Mutating a nanobody against a Sphingomonadaceae STAS/SEC14 domain-containing protein

A glutamate on a helix, its negative charge beside a largely nonpolar strand, marked the site this nanobody faced on a STAS/SEC14 domain-containing protein from Sphingomonadaceae. All the structures and binding effects here came from computation, and none was measured.

Target sequence: MQTASVHTSPDPSALSSRGVLTIAVDRVQNLIKVVGRGFWSVEHVAAHIREFEAVLIEARRSGQPSRTLVDLRDAPVQAPEVAGMLHTAMCRMYRPPERAAIIVASSLVKMQMKRGFNPATHGVFTSETAAELWLNAYHRAC

Starting nanobody: QVQLQESGGGLVQPGGSLRLSCAASGTTFIFLNRGWYRQAPGKERELVASISAAGSTKYAESVEGRFTISRDNVKNTLYLQMNSLKPEDTAMYYCRDYFTESWGQGTQVTVSS

This is the structural model for those sequences.
């Protein structure tokens, strides 16, 4: 947390040096979208996990299995503690037939991340189109 | 392409109230993590209030207790209720969506006798 307010008012750009984790809901596609960028502290990730879980619980009230698209293409490799927290939370929160598709910038990160997830609930991709197709194909396979 | 449209600014006497609105259009997204910012002449743009995805709110110290941020997820609209307005609240007010990092065009609030 070295990006103190120096001679400018705090704004999202200055706060984004702490990292970005933001959530929106796409009502047409009926899915949760998350965008992550930059580096995240343990505190930021803990807060994000709580916020995401609240959004997920609300989404489940629709009676449809939740689908999530997580875009991490602008997030570098995180500290091991931070990555572990996110991995544990994602594995804990999702149950079949719920799915989360994660988009990453490189094939190396994709292969490393895939090893840690249950392929029934989580997919890792380098293409947004591939991730979306996988999320939609789940519905037809049923 | 996302459009954020502010409204509700104007001229008001000290102690008065205004309600700002920011309607989001051009998107299928319902924006959850939102903020209001302001910029007075000769000053840097500063955070006034924010609302998290889960609905938790945060305020600049100078406005806490007087301003209230809220959102209507059905209308995809962000609000700022401003009470007990002071001359130092005079500024251009902007809404922000953190998901797309979009800004509105701004609405002027002027507090003067």
């Amino acid at each position: 947390m070295q990006t103190a307010s120096v001679h400018t008012s705090p704004d999202p750009s200055a706060l984004s040096s702490r990292g970005v984790l933001t959530i929106a809901v796409d009502r047409v596609q009926n899915l949760i979208k998350v965008v992550g960028r930059g580096f995240w502290s343990v505190e930021h990730v803990a807060a994000h996990i709580r916020e995401f879980e609240a959004v997920l619980i609300e989404a489940r009230r629709s009676g449809q299995p939740s689908r999530t698209l997580v875009d991490l293409r602008d997030a570098p490799v995180q500290a091991p503690e931070v990555a572990g927290m996110l991995h544990t939370a994602m594995c804990r929160m999702y149950r079949p037939p719920e799915r989360a598709a994660i988009i990453v910038a490189s094939s190396l990160v994709k292969m490393q991340m895939k090893r840690g997830f249950n392929p029934a609930t989580h997919g890792v991709f380098t293409s947004e189109t591939a991730a979306e197709l996988w999320l939609n194909a789940y519905h037809r396979a049923c | 392409q996302v459009q954020l449209q502010e409204s509700g600014g104007g001229l008001v006497q000290p102690g008065g109230s205004l309600r700002l609105s920011c309607a989001a259009s051009g998107t299928t997204f319902i924006f959850l993590n939102r903020g209001w910012y302001r910029q007075a002449p000769g000053k840097e743009r500063e955070l006034v209030a924010s609302i998290s995805a889960a609905g938790s709110t945060k305020y600049a110290e100078s406005v806490e207790g007087r301003f209230t941020i809220s959102r209507d997820n059905v209308k995809n609209t962000l609000y700022l209720q401003m009470n007990s307005l002071k001359p130092e609240d005079t500024a251009m007010y902007y809404c922000r969506d953190y998901f797309t990092e979009s800004w509105g065009q701004g609405t002027q609030v002027t507090v003067s006798s």

Numbering runs sequentially along each chain, with no antibody scheme. In the starting model, the binder's CDR1 lay along the target strand around Val25, CDR2 met that glutamate, Glu51, and CDR3 reached the target's Thr22 to Ala24, Lys33 to Val35, and Arg37. All mutations were in the binder, and each variant was built on the reference, meaning the best design so far.

1. For the L32F, S52G variant, predicted binding strength stayed about level. In CDR1, Leu32 had touched only the target's Val55, while Phe32 also reached Ile23, Ala24 and Val25 and formed a backbone hydrogen bond with Ile23. In CDR2, Gly52 gave up serine's hydrogen bond to the target's Glu51. Gain and loss may have cancelled, and neither mutation was kept.

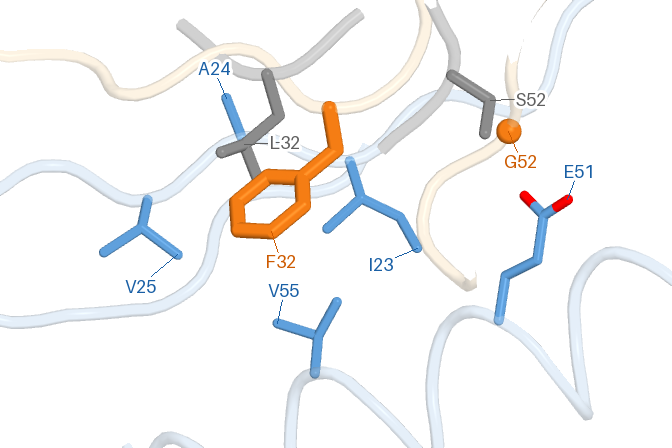
L32F and S52G near the target's Ile23, Val25, Glu51 and Val55, with old side chains gray, new ones orange and target residues blue. Only one of the repeated predictions is pictured each time, with dashes for its possible hydrogen bonds; the text counts only contacts that most of the models share.

2. With L32I and S52G, the reference remained the better predicted binder. Ile32 bonded to the target's Ile23 backbone and packed against Ile23 and Val55, but missed Ala24 and Val25, and the pose moved. Only position 32 differed from the previous variant, so phenylalanine's longer reach plausibly helped in this setting.

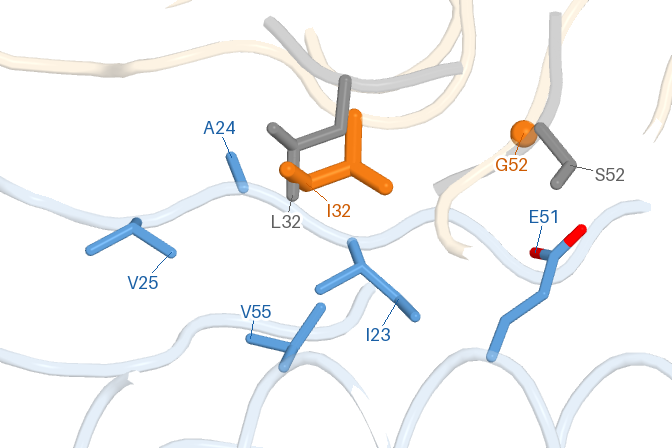
L32I and S52G with the target's Ile23, Ala24, Val25, Glu51 and Val55.

3. Computationally, the binder carrying S52N and S56N bound more favorably than the reference. Asn52 rested against the target's Glu51 in place of serine's hydrogen bond, and position 56 went from grazing Glu51 to no steady contact. The benefit may have been indirect, since the binder's Asn33 gained hydrogen bonds to Glu51 and the Ile23 backbone. Both mutations were carried forward.

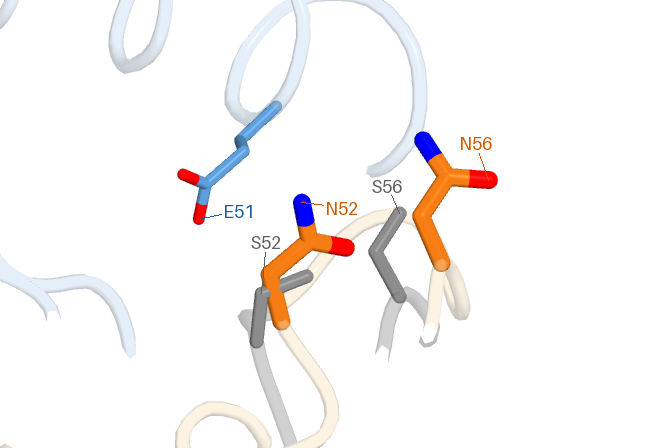
S52N and S56N with the target's Glu51.

4. Per the model, F99L with E101H lowered affinity. In CDR3, Leu99 kept the target's Thr22, Ala24 and Val35 but lost phenylalanine's contacts with Ile23 and Lys33. Its backbone hydrogen-bonded to the target's Arg37, as did His101, where glutamate had only grazed it. Those bonds perhaps could not repay the lost packing.

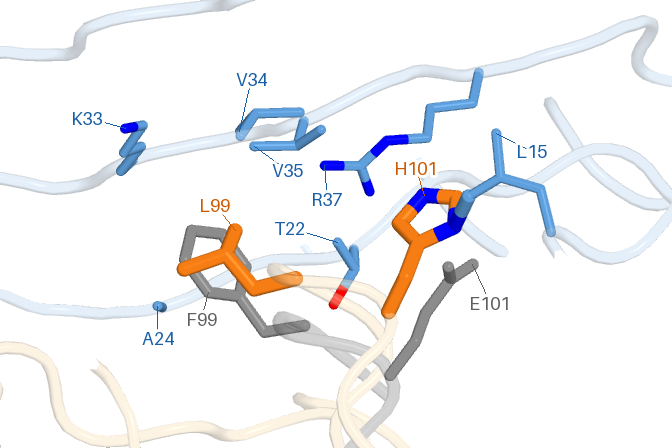
F99L and E101H with the target's Thr22, Ala24, Lys33, Val35 and Arg37.

5. For the Y98N, F99V variant, computed binding strength shrank. Position 98 traded the target's Pro12 for Thr22, and both new residues made backbone hydrogen bonds to Arg37. Val99, however, retained none of phenylalanine's packing, probably because it was too short to cover that patch.

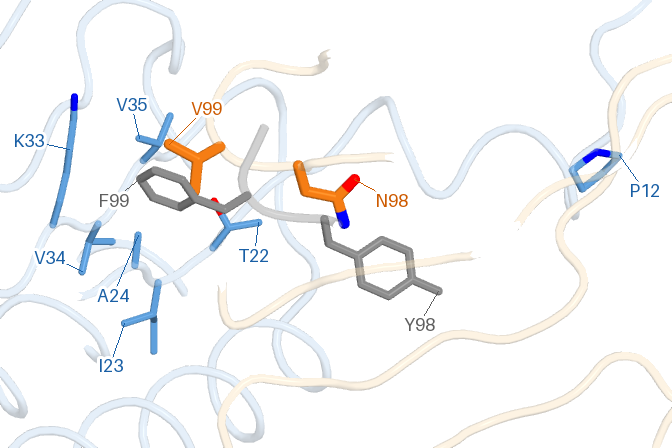
F99V and Y98N with the target's Pro12, Thr22 to Ala24 and Lys33 to Val35.

6. With T28Y and Y98K, the reference was predicted to be by far the better binder. Tyr28 kept the backbone bond to the target's Arg27 but only packed against Asp26, where threonine had hydrogen-bonded. Lys98 left Pro12 and scarcely reached Thr22. The binder's Asn33 also swapped its bonds to Ile23 and Glu51 for one to Thr22, so lost polar pairing may have contributed.

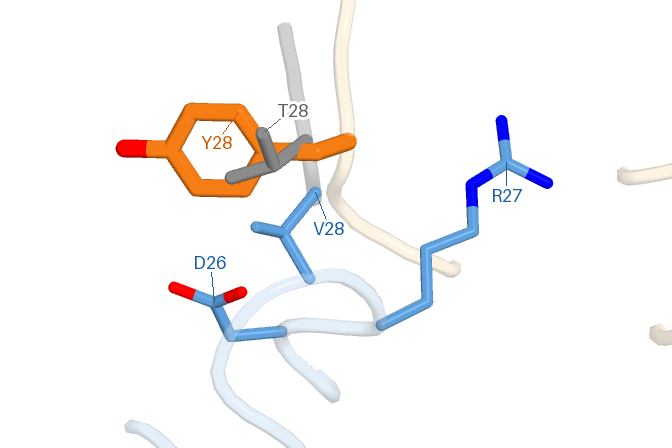
T28Y with the target's Asp26, Arg27 and Val28.

7. Computationally, the N52G, T57I binder compared very unfavorably with the reference. Gly52 lost most of asparagine's contact with the target's Glu51, and position 57 had no steady contact before or after. As the pose shifted, Glu51 lost a hydrogen bond to the binder's Ala53 backbone and gained one to Asn56. That exchange hardly explained so large a drop.

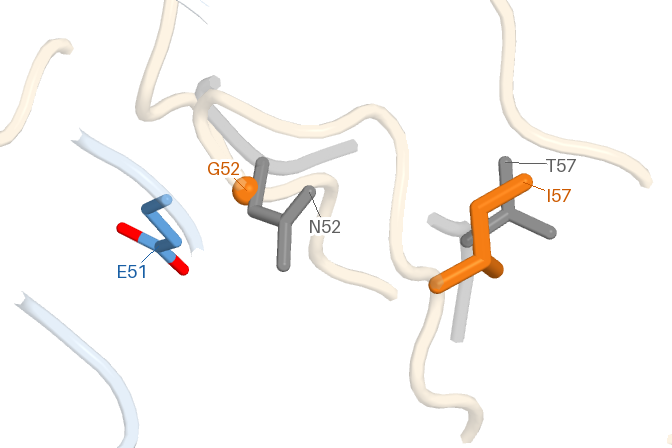
N52G and T57I with the target's Glu51.

8. Per the model, L32N with F99W lowered affinity sharply. Trp99 covered all that phenylalanine had, plus the target's Val34. Asn32 left the target's Val55 for Ala24, and the binder's Asn33 lost its bonds to Ile23 and Glu51. A polar amide probably suited this greasy spot poorly, though tryptophan's bulk could also have been responsible.

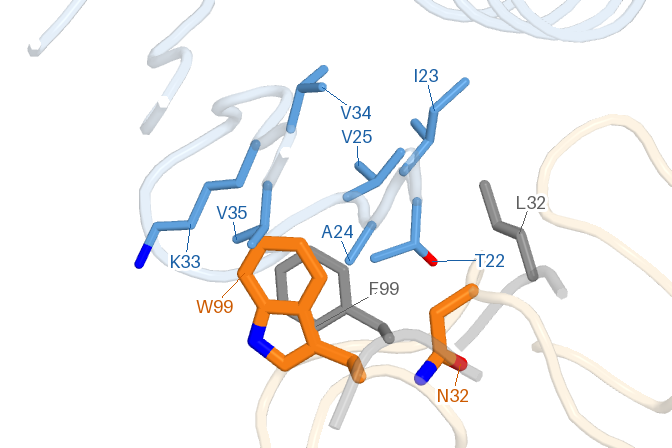
F99W and L32N with the target's Thr22 to Val25 and Lys33 to Val35.

9. For the F29L, N52G variant, predicted binding strength grew. In CDR1, Leu29 packed against the same target residues as phenylalanine, Ala24, Asp26 and Lys33, while Gly52 again only brushed Glu51. The pose moved, but the contacts gave no clear reason for the gain. N52G had also appeared in variant 7, so its effect evidently could not be judged apart from its partner. This variant became the reference.

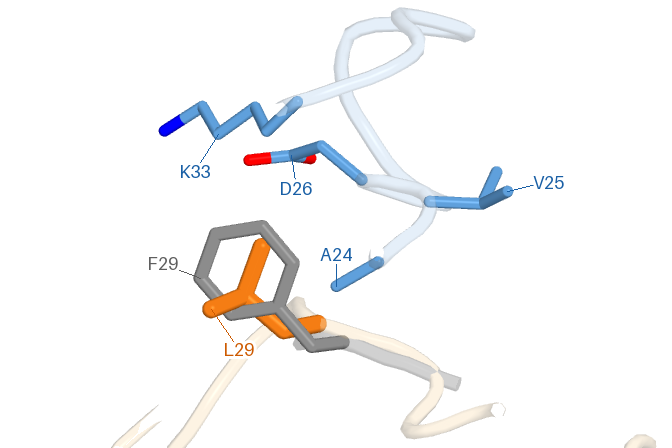
F29L with the target's Ala24, Val25, Asp26 and Lys33.

10. With I30Y, N33I and Y59V, the reference stayed far ahead in predicted binding. Tyr30 preserved isoleucine's backbone bond to the target's Val25 and its packing on Arg27, and position 59 remained out of steady contact. Ile33 leaned on Thr22 but lost asparagine's hydrogen bonds to Ile23 and Glu51. Removing that amide was the likeliest cost, though it was not tested alone.

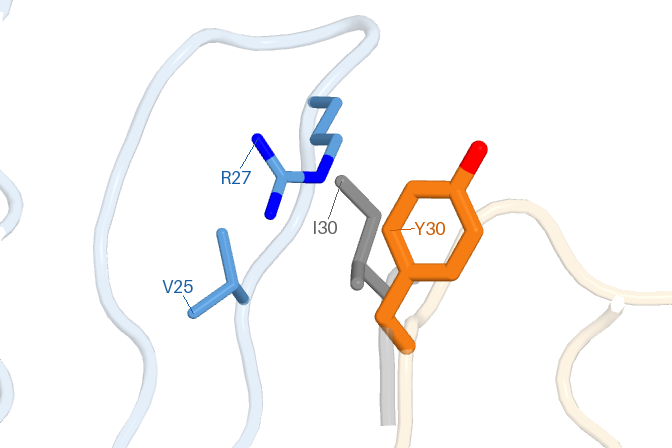
I30Y with the target's Val25 and Arg27.

11. Computationally, the binder carrying A53L and K58N bound much less favorably than the reference. In CDR2, Leu53 touched the target's Ile23 and Glu51 just as alanine had, and Asn58 lost faint contacts with Met1 and Thr3. The pose shifted and the binder's Asn33 lost its bonds to Ile23 and Glu51, which may have mattered more than either local change.

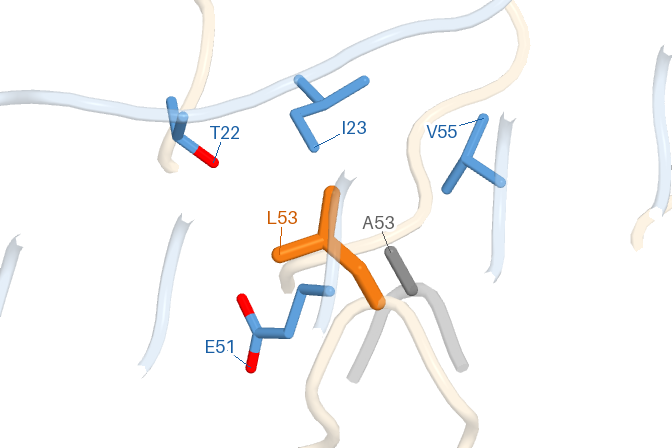
A53L with the target's Thr22, Ile23, Glu51 and Val55.

12. Per the model, G52D, Y59F and F99K together cut affinity steeply. Asp52 put a negative charge against the target's Glu51, which glycine had barely approached. Lys99 abandoned phenylalanine's whole patch and only grazed Arg37, while position 59 stayed clear of the target. Repulsion and lost packing were both plausible causes.

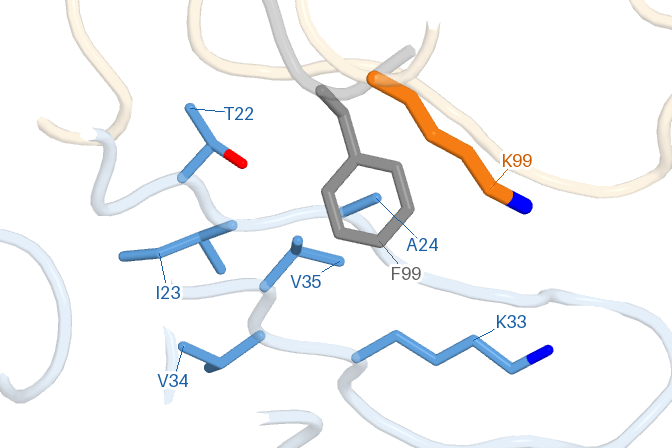
F99K with the target's Thr22 to Ala24 and Lys33 to Val35.

13. For the L32I, A53L variant, modelled binding strength held roughly steady. Where leucine had made only light contact, Ile32 packed against the target's Ile23 and Val55 and bonded to the Ile23 backbone. Leu53 left Ile23 but added a backbone hydrogen bond to Glu51. Possibly offsetting this, the binder's Leu29 slipped off Lys33 and its Asn33 traded the Ile23 bond for one to Thr22. The reference stayed.

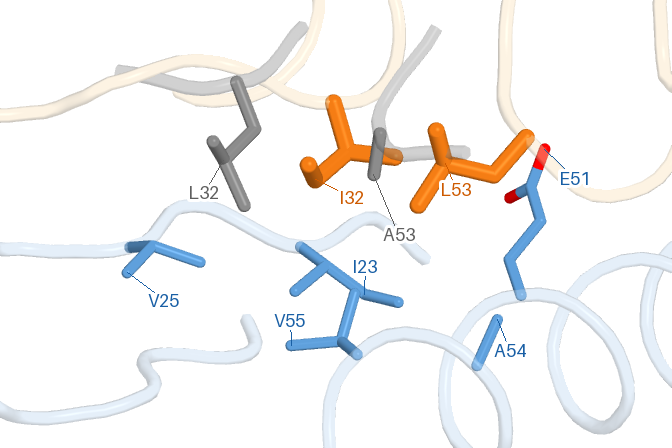
L32I and A53L with the target's Ile23, Val25, Glu51 and Val55.

14. With L29D, Y98F and E101R, the reference was again the stronger predicted binder. Asp29 formed a salt bridge with the target's Lys33, but lost leucine's contact with Ala24 and sat near the negative Asp26. Arg101 replaced glutamate's salt bridge to the target's Arg37 with another like-charge pairing, and position 98 stayed peripheral. The repulsions probably outweighed the new bridge.

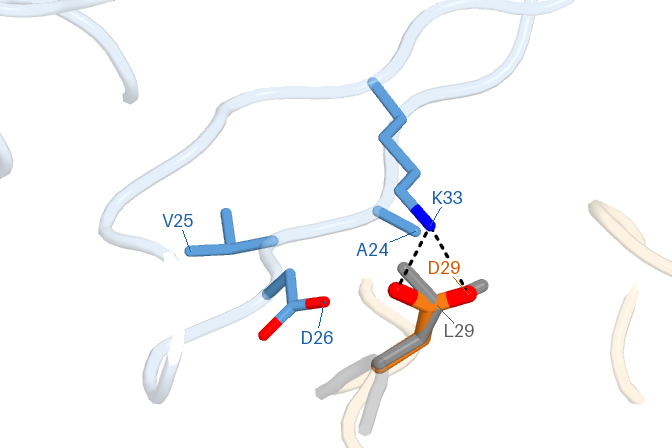
L29D with the target's Ala24, Val25, Asp26 and Lys33.

15. Computationally, the T28L, Y98D binder compared unfavorably with the reference. Leu28 still touched the target's Val28 but lost threonine's hydrogen bond to Asp26 and the backbone bond to Arg27. Asp98, like tyrosine, barely reached Thr22. Together with variant 6, this suggested that threonine's small hydroxyl-bearing side chain suited Asp26.

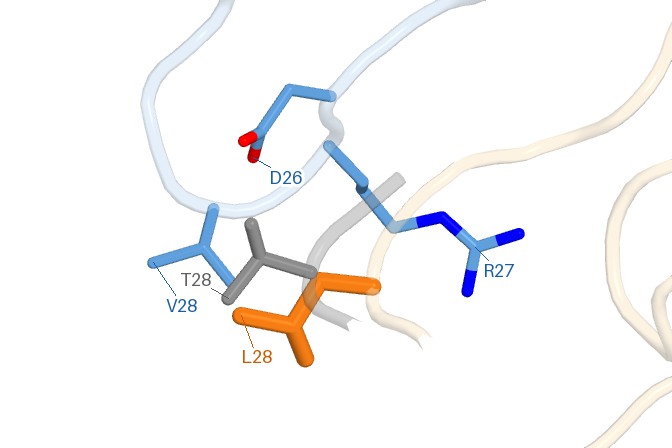
T28L with the target's Asp26, Arg27 and Val28.

16. Per the model, L32I with Y98F reduced affinity. Ile32 turned light contacts with the target's Ile23, Val25 and Val55 into packing and added the Ile23 backbone bond, while Phe98 settled onto Thr22. The pose moved and the binder's Leu29 lost the target's Lys33, but otherwise the contacts did not account for the decline.

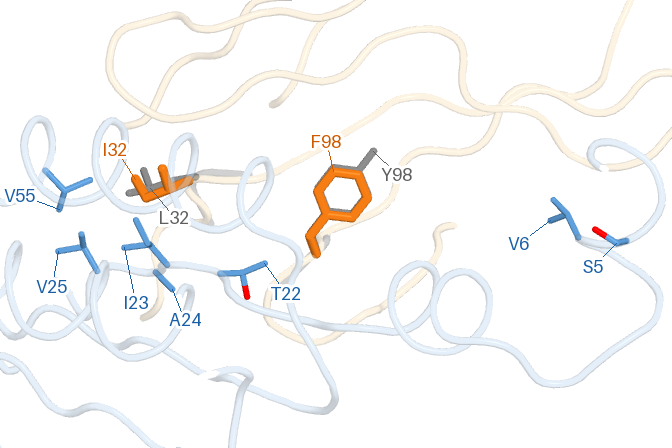
L32I and Y98F with the target's Thr22 to Val25 and Val55.

17. For the L29P, L32I, Y98M variant, predicted binding strength fell steeply. No reliable pose emerged, so the new contacts were unknown. Proline restricts the backbone and lacks an amide hydrogen, so it may have distorted CDR1 where Leu29 had lain against the target's Ala24, Asp26 and Lys33.

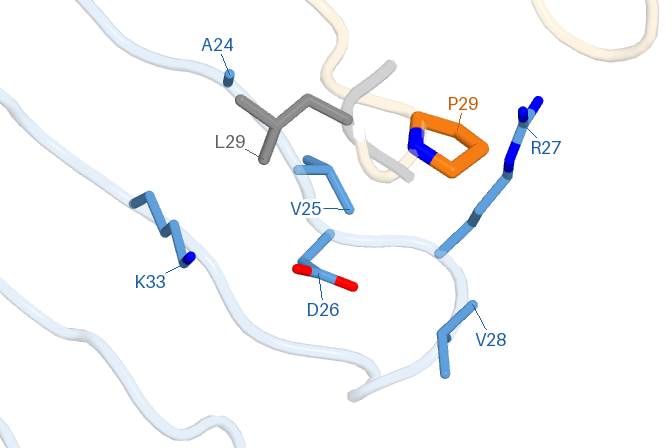
L29P laid onto the earlier design's pose, with the target's Ala24 to Val28 and Lys33.

18. With L32I, R34M and A53L, the reference was outperformed as a predicted binder. Ile32 firmed up leucine's light contacts with the target's Ile23, Val25 and Val55 and bonded to the Ile23 backbone. Leu53 traded Ile23 packing for a backbone bond to Glu51. Only R34M separated this from variant 13, so it made the difference in this setting, although neither Arg34 nor Met34 of the binder steadily touched the target. It may have acted through the nanobody's own packing. All three mutations were kept.

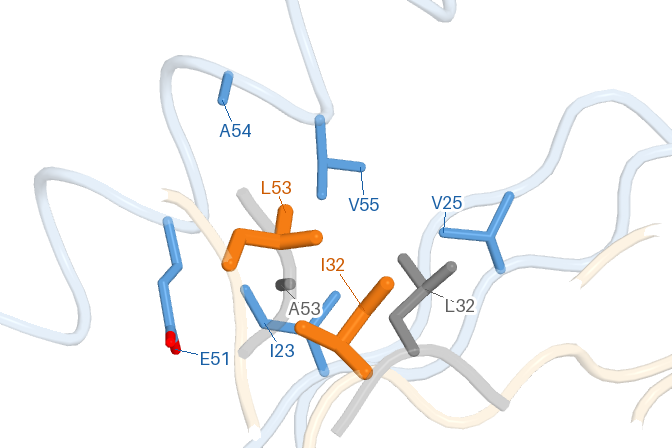
L32I and A53L with the target's Ile23, Val25, Glu51 and Val55.

Variant 18 was the best design overall, with a confidently modelled interface and far better predicted binding than the start, from which it differed by F29L, L32I, R34M, S52G, A53L and S56N.

Final nanobody: QVQLQESGGGLVQPGGSLRLSCAASGTTLIFINMGWYRQAPGKERELVASIGLAGNTKYAESVEGRFTISRDNVKNTLYLQMNSLKPEDTAMYYCRDYFTESWGQGTQVTVSS

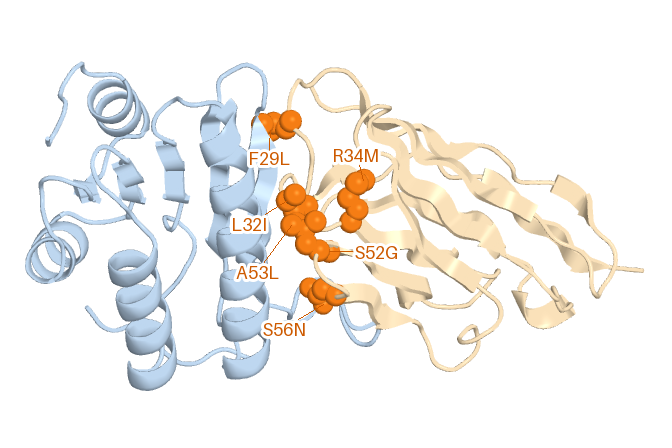
The whole final complex, with the target pale blue, the binder pale orange and side chains that differ from the start as orange spheres.

So what did this target want? Most mutations came in groups, which makes single-position advice an inference. The predictions favored a CDR1 paired with the target's strand, through backbone bonds from binder positions 30 and 32 to Val25 and Ile23. Around that pairing they favored threonine at 28 for the target's Asp26, leucine at 29, a hydrophobic side chain at 32 facing Val55, and asparagine at 33 bonding to Thr22 and Glu51. Methionine at 34 helped without steady target contact.

In CDR2, the favored combination was glycine at 52, leucine at 53 and asparagine at 56, with the Leu53 backbone and Asn56 hydrogen-bonding to the target's Glu51. In CDR3, it was phenylalanine at 99 spanning the target's two strands, with glutamate at 101 pairing with Arg37. Tyr98 stayed, as no variant replacing it improved.

The predictions disfavored variants that replaced Phe99 or Thr28, put proline at 29, broke the bond between the binder's Asn33 and the target's Glu51, or set like charges against the target's Asp26, Arg37 or Glu51.